Side-chain choices in a minibinder against a GIY-YIG domain-containing protein

One lysine stood out on the target, a GIY-YIG domain-containing protein. Projecting from a helix, it offered both a hydrocarbon stem for nonpolar packing and a charged tip for salt bridges to an 85-residue minibinder. Every structure and binding effect described here was predicted by computation rather than measured.

Target sequence: MTYYVYILQCKDRSLYTGSTNDYKRRFLEHTEGEGAKYTRAKGAQKIVHVEEFATRNEALKRESKIKSLTRKKKLLVIKNAKSI

Starting binder sequence: QLISRREVDAAQNELDQMRQQLLDPALSTAELFQLLRRAGDVASGLQDRLDGYPDVSPEEQAAGEQVIEDLQAVLDELDRRIDAQ

Backbone model:
């Protein structure tokens, strides 16, 4: 089973990080106000970054690491993935 | 300003609790991942407050940044312990 770490941009341009085994369904939950408190308050707009992992454990480690980053470093993660 | 201080203090308390839990070398993989999620969430919440508000005093900014650095060290320690399982 494939696991995903994603970065979601909210309507106020804030960034939210999460992990899931089905990011398409999870995105719909966010847009329908059934996701996290953060995305309900700010309004989910679009997914701007997705990373694939073979295990849930690797996805959880990556999610926590990205969550700890400054906004500038999160934007570098998004930019570097697109260029590679 | 008062909100920023309370948030830094709350994050420090979370960090202290996690450090205390990490003293137990027999934590299960499930417990390690619970700590991993908790550390990431605390760091994210504090980082959002520090990034989003210009009225934080230099002292509170420095204290908050130190808590985040320590949480990142906790995440690195958790990563090593999980890999050792």
């Amino acid at each position: 089973m494939t696991y995903y770490v994603y970065i979601l941009q909210c309507k106020d341009r804030s960034l939210y990080t999460g992990s899931t085994n089905d990011y398409k369904r999870r995105f719909l939950e966010h847009t329908e106000g059934e996701g996290a408190k953060y995305t309900r308050a700010k309004g989910a707009q679009k997914i701007v970054h997705v990373e694939e992992f073979a295990t849930r454990n690797e996805a959880l480690k990556r999610e926590s690491k990205i969550k700890s980053l400054t906004r500038k470093k999160k934007l570098l993660v998004i930019k570097n993935a697109k260029s590679i | 300003q008062l909100i920023s201080r309370r948030e830094v203090d709350a994050a420090q308390n979370e960090l202290d609790q996690m450090r205390q839990q990490l003293l137990d070398p027999a934590l299960s993989t499930a417990e390690l991942f619970q700590l991993l999620r908790r550390a990431g969430d605390v760091a994210s919440g504090l980082q959002d407050r520090l990034d989003g508000y210009p009225d934080v005093s230099p002292e509170e900014q420095a204290a908050g940044e130190q808590v985040i650095e320590d949480l990142q060290a906790v995440l690195d320690e958790l990563d090593r312990r999980i890999d050792a399982q």

That lysine was Lys61. From the binder's second helix, Phe33 and Leu36 lay against it, while Ala43, Ser44 and Gln47 met target Ser68, Lys67 and Thr70, and Asp41 paired with target Lys67. The binder's third helix supplied Gln72, Leu75 and aspartates that paired with target Lys61 and Lys65. Each mutant was compared with its parent sequence, the best design up to that point.

The interaction made by the A43L+S44A mutant was predicted to lose much of its strength against the parent sequence. Binder Ala43 and Ser44 had fitted against target Ser68 and Lys67, and the mutant could not be placed reliably. Leucine may have crowded a close approach, but the loss of the serine hydroxyl was not tested separately.

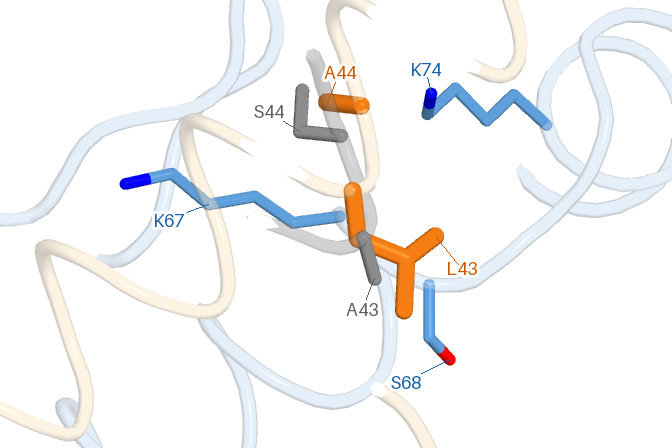
A43L+S44A near target Lys67, Ser68 and Lys74, with old side chains gray, new ones orange and target residues blue. These views use one predicted model apiece and draw its polar contacts as dashes; the discussion ignores those that don't recur across predictions.

F33Y+Q47L yielded a binder expected to grip the target less firmly than the parent sequence. Binder Phe33 had covered target Asn57, Leu60 and Lys61, and Gln47 had rested on target Thr70. One mutation added a hydroxyl to a packed ring and the other removed an amide. Without a trustworthy model of the complex, the cause stayed open.

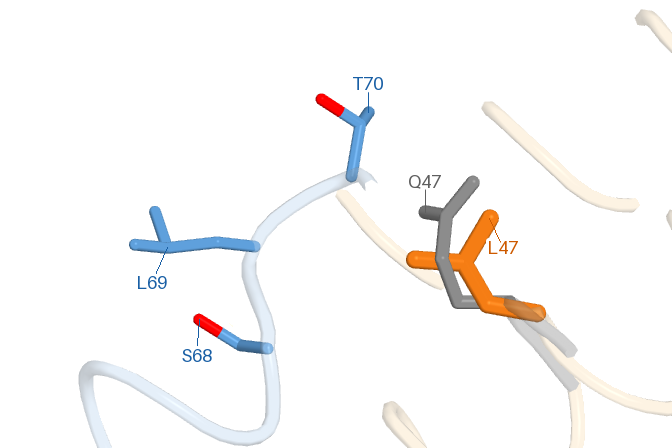
Q47L, with the mutant laid onto the parent's pose, beside target Ser68, Leu69 and Thr70.

Predicted affinity after L36H stood below that of the parent sequence. Binder Leu36 had nestled among target Leu60, Lys61 and Ser64, its backbone hydrogen-bonded to the serine. The histidine's position was uncertain, but a flat, polar ring plausibly suited this patch less well than an aliphatic side chain.

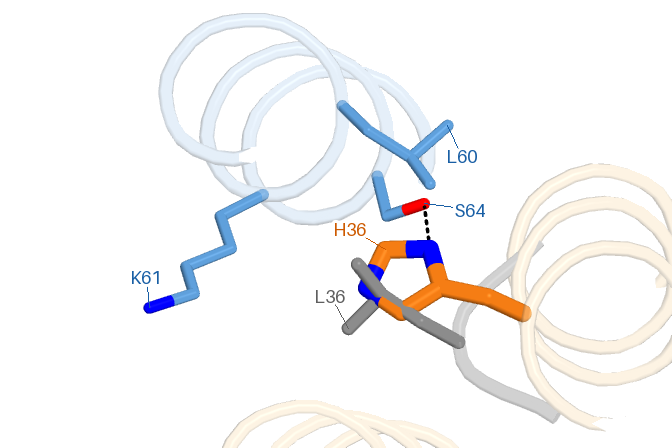
L36H among target Leu60, Lys61 and Ser64.

The modelled interaction of the Q47R mutant lost a great deal of strength against the parent sequence. Binder Gln47 had touched Thr70 in a target loop, and no dependable arrangement emerged with arginine. A long, positive side chain may have been hard to accommodate near target Lys67 and Arg71.

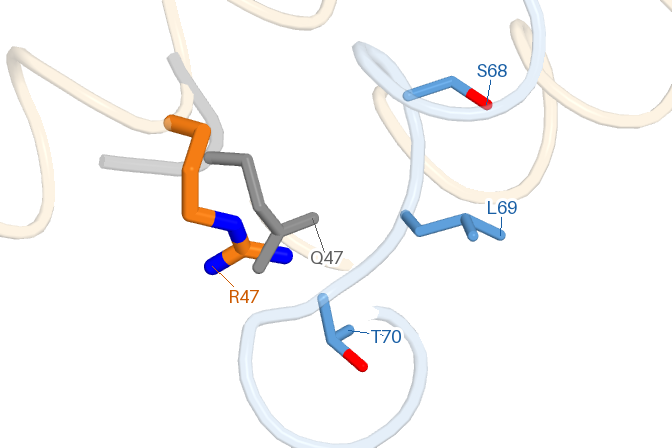
Q47R beside target Ser68, Leu69 and Thr70.

Q72E gave a binder computed to hold the target less firmly than the parent sequence. Binder Gln72 had hydrogen-bonded to the backbone of target Ser68, whereas glutamate only grazed that residue and Lys65. The salt bridge from binder Asp76 to target Lys65 also disappeared. An amide can donate a hydrogen bond to a backbone carbonyl and a carboxylate cannot, which probably mattered here.

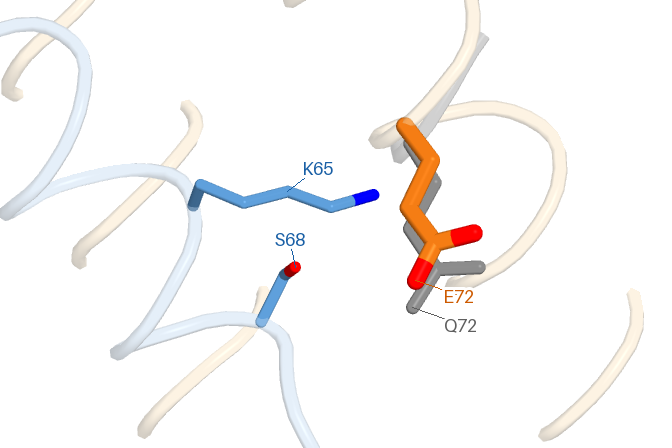
Q72E with target Lys65 and Ser68.

Affinity after D83Q was predicted to fall below that of the parent sequence. On the binder's third helix, Asp83 had formed a salt bridge with target Lys61 while sitting near the like charge of target Glu58. The mutant's geometry was unresolved, but the result suggested that the attraction had outweighed the repulsion.

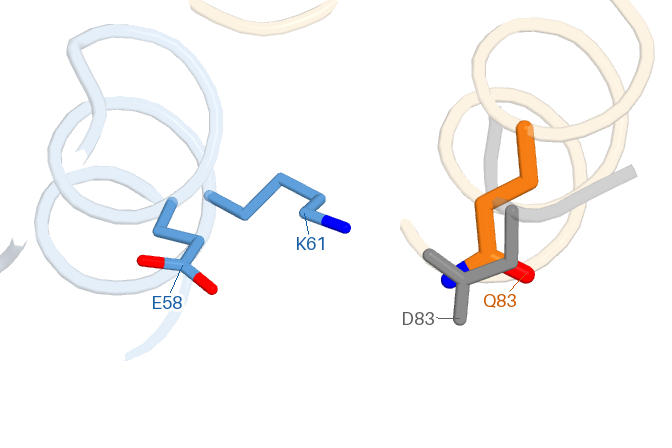
D83Q with target Glu58 and Lys61.

The interaction made by the D51E mutant gained predicted strength over the parent sequence. Asp51, on the binder's second helix, had only brushed target Thr70 and Arg71. Glutamate, longer by a methylene, hydrogen-bonded to the Arg71 backbone, and binder Gln47 gained a bond to the backbone of target Ser68. Since the charge was unchanged, reach was the likely benefit. D51E was carried forward.

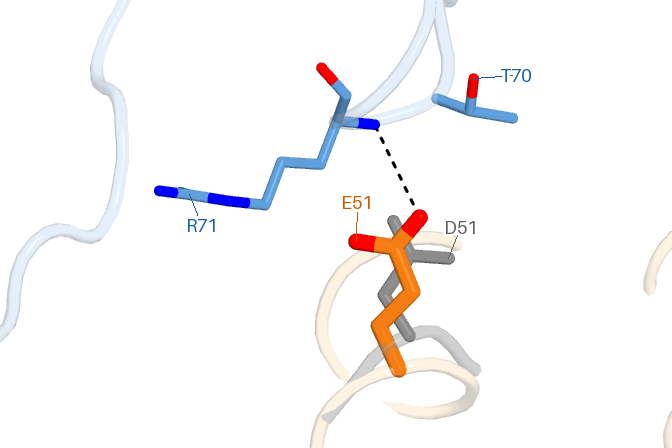
D51E beside target Thr70 and Arg71.

Q47N yielded a binder predicted to grip more firmly than its parent sequence. Binder Gln47 had bonded to the backbone of target Ser68 and leaned on Leu69 and Thr70. Asparagine kept the Thr70 contact and hydrogen-bonded to the backbones of both Ser68 and Leu69. The shorter side chain apparently placed its amide better along the target's main chain. Q47N joined D51E in the parent sequence.

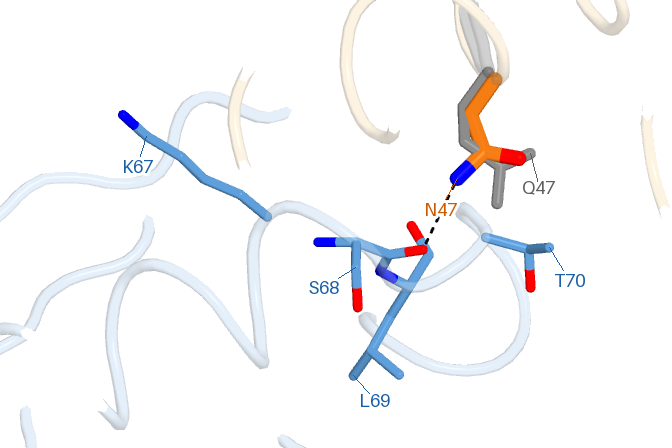
Q47N alongside target Lys67, Ser68, Leu69 and Thr70.

Computed affinity after L75R stood far below that of the parent sequence. Leu75, on the binder's third helix, had lain against target Ser64, and the mutant found no convincing binding position. Arginine presumably brought too much length and positive charge to a spot flanked by target lysines.

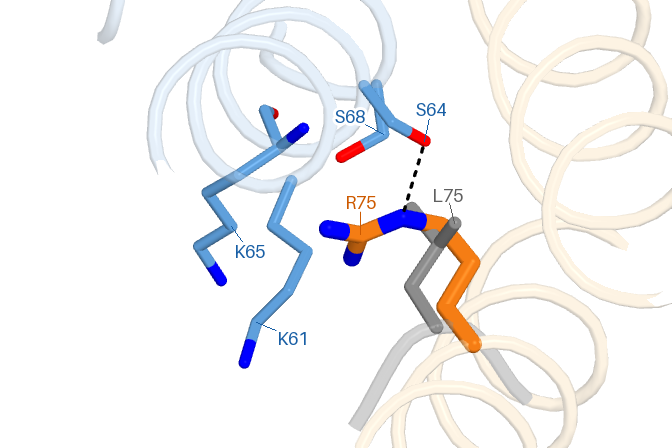
L75R facing target Lys61, Ser64, Lys65 and Ser68.

The predicted interaction of the L36Q+A43W mutant weakened sharply against the parent sequence. Binder Leu36 and Ala43 had both lain on the target helix, around Ser64 and Ser68 respectively, and their replacements could not be located with confidence. Polarity at 36, bulk at 43, or both could have been responsible.

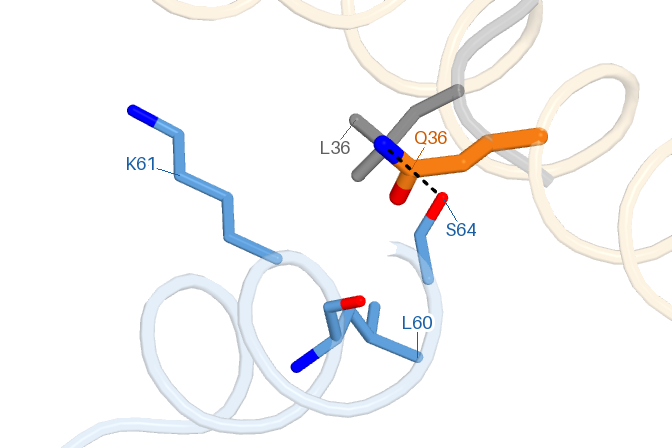
L36Q among target Leu60, Lys61 and Ser64.

I68V+D79I produced a binder expected to grip the target more firmly than the parent sequence. Both positions lay on the binder's third helix, where residue 68 skimmed target Ser68 before and after. Ile79 gave up the aspartate's salt bridge to target Lys61 but packed against both Lys61 and Lys65. Nearby, binder Phe33 regained contact with target Lys61, and binder Leu36 lost contact with target Leu60. Covering the lysine stems may have been worth more than the charge pair, although neither mutation was tested alone. Both were carried forward.

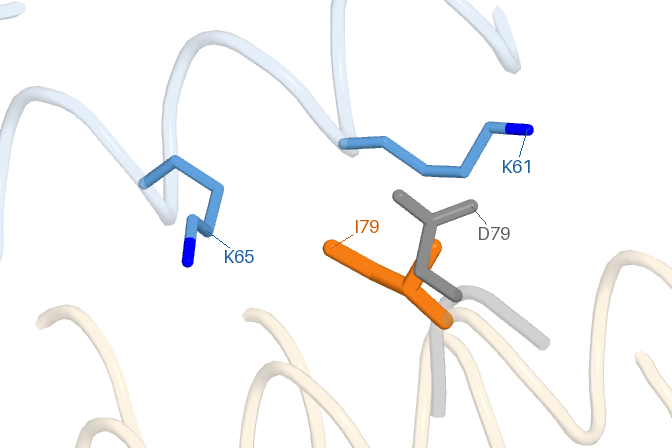
D79I with target Lys61 and Lys65.

Modelled affinity after E51P lay below that of the parent sequence. Binder Glu51 had rested on target Thr70 and bonded to the backbone of Arg71, while proline made no lasting contact. It had no group to replace the carboxylate and, lacking a backbone NH, may also have disturbed the binder's helix.

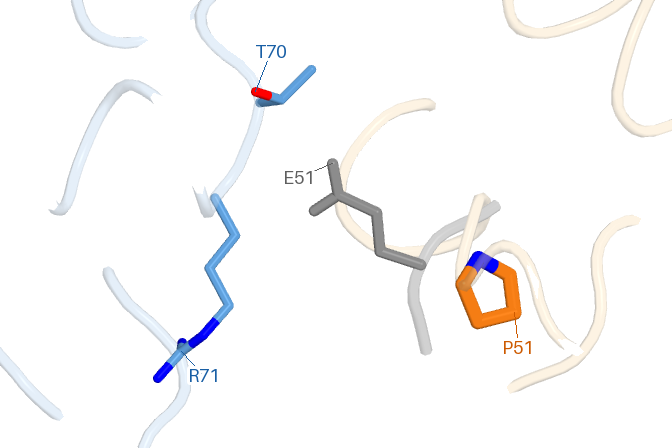
E51P beside target Thr70 and Arg71.

The interaction made by the F33G+V68I mutant was computed to be far weaker than that of the parent sequence. The ring of binder Phe33 had spanned target Asn57, Leu60 and Lys61, but glycine scarcely reached Leu60. Binder Leu36 and Arg37 picked up contact with that leucine, and binder Asn47 stopped packing against target Thr70. Binder residue 68 still only skimmed the target, so the missing ring was the likelier cause, though it was not isolated.

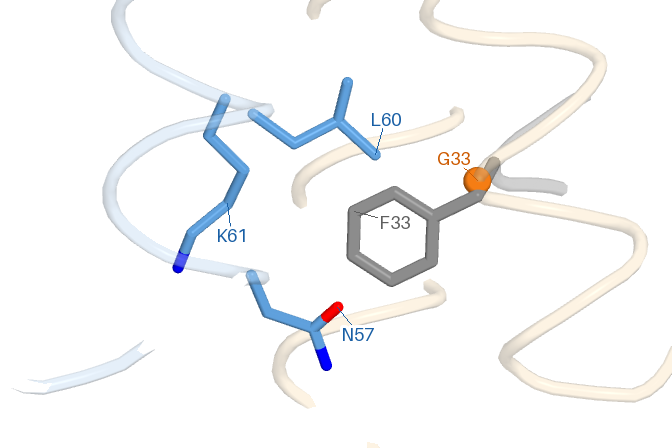
F33G facing target Asn57, Leu60 and Lys61.

L36A yielded a binder with a looser predicted grip than the parent sequence. Binder Leu36 had pressed against target Lys61 and Ser64 and made a backbone hydrogen bond to the latter, whereas alanine hardly met Ser64. Binder Ile79 also lost target Lys65. A new hydrogen bond from binder Asp48 to target Tyr38 apparently did not make up for the missing nonpolar volume.

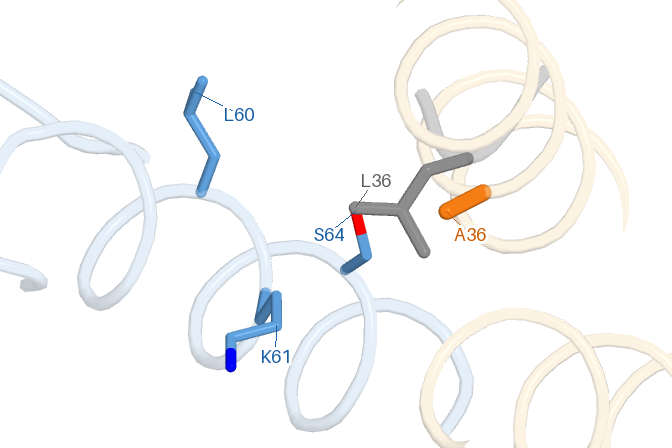
L36A among target Leu60, Lys61 and Ser64.

Expected affinity after N47E+D76Q stood far below that of the parent sequence. Binder Glu47 still touched target Thr70 but lacked the asparagine's bonds to the target backbone, and binder Gln76 offered nothing steady in place of the salt bridge to target Lys65. Binder Glu51 lost its bond to target Arg71 and Ile79 its contact with target Lys65, although binder Asp48 bonded to target Tyr38. Both helices lost contacts, so the cost could not be assigned to either mutation.

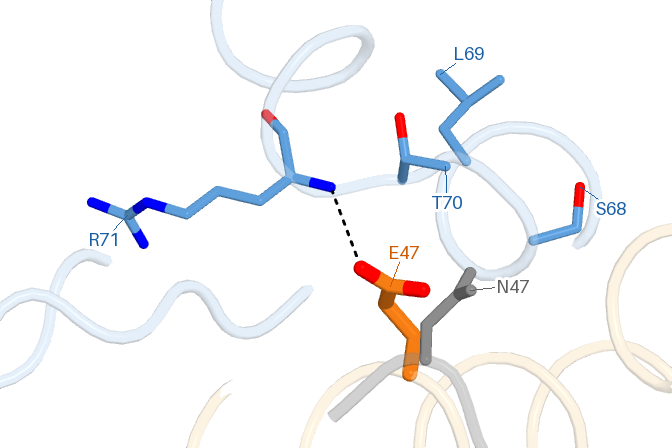
N47E alongside target Ser68, Leu69, Thr70 and Arg71.

The interaction made by the A30S mutant kept roughly the predicted strength of the parent sequence. Neither alanine nor serine at this position on the binder's second helix made persistent contact with the target, so the hydroxyl probably had little to act on. The mutation was not retained.

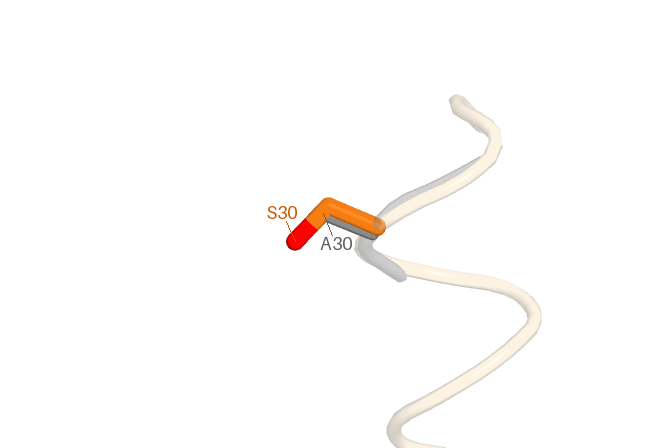
A30S, with no target residue near enough to be drawn.

D48Y+Q72G gave a binder modelled to grip less firmly than the parent sequence. On the binder's second helix, Asp48 had only grazed target Tyr38, whereas tyrosine packed against it and target Lys42. Binder Gly72, however, lost the glutamine's bond to target Ser68. Binder Asn47 traded its bond to the target backbone at Ser68 for one at Lys67 and left Thr70, while binder Glu51 shifted its bond from target Arg71 to Leu15. The added packing seemingly failed to offset these changes.

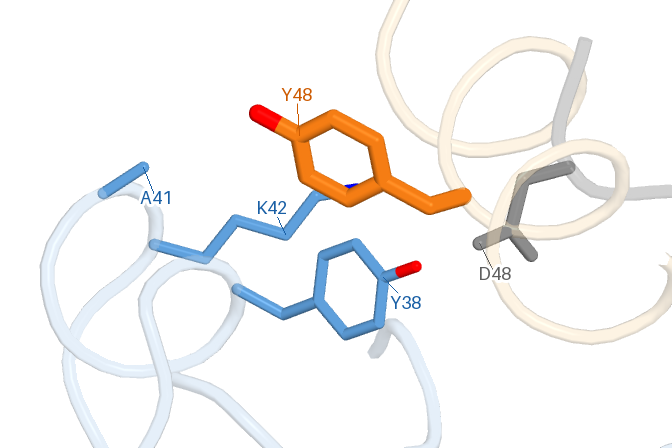
D48Y near target Tyr38, Ala41 and Lys42.

Predicted affinity after L35I stood about level with that of the parent sequence. Although adjacent to Leu36 on the binder's second helix, residue 35 had no stable target contact in either form. Binder Leu75 gained contact with target Lys65 without evident benefit, and the mutation was not kept.

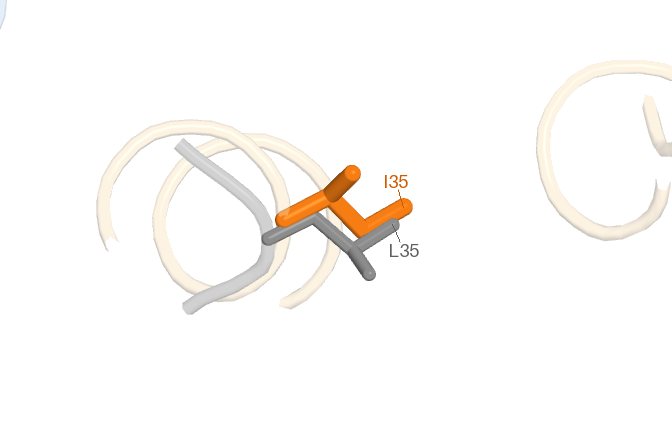
L35I, with no target residue close enough to appear.

The best design overall carried Q47N+D51E+I68V+D79I. It was predicted to bind far better than the starting sequence, and its interface was modelled with confidence.

Its sequence was: QLISRREVDAAQNELDQMRQQLLDPALSTAELFQLLRRAGDVASGLNDRLEGYPDVSPEEQAAGEQVVEDLQAVLDELIRRIDAQ

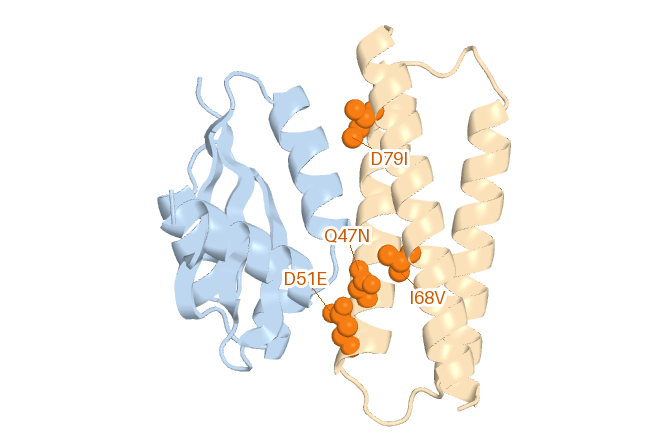
The whole final complex, with the target pale blue, the binder pale orange and the side chains changed from the start as orange spheres.

Taken together, the predictions favored nonpolar cover along the target helix from Asn57 to Lys65. The binder supplied it with an aromatic ring at 33, leucines at 36 and 75, and an isoleucine at 79 lying across lysine stems, although Ile79 arrived together with Val68. Around this patch, binder Asp41, Asp76 and Asp83 paired with target Lys67, Lys65 and Lys61. Of these acids, only Asp83 was tested alone.

From target Ser68 to Arg71, the predictions favored polar side chains of the proper length to hydrogen-bond with the backbone: asparagine at binder position 47, glutamate at 51 and glutamine at 72. They disfavored arginine at 47 or 75, histidine or alanine at 36, proline at 51, glutamate at 72 and glutamine at 83. On the weaker evidence of paired mutations, they also argued against bulk at 43, loss of the ring at 33, an acid at 47 and loss of the charge at 76.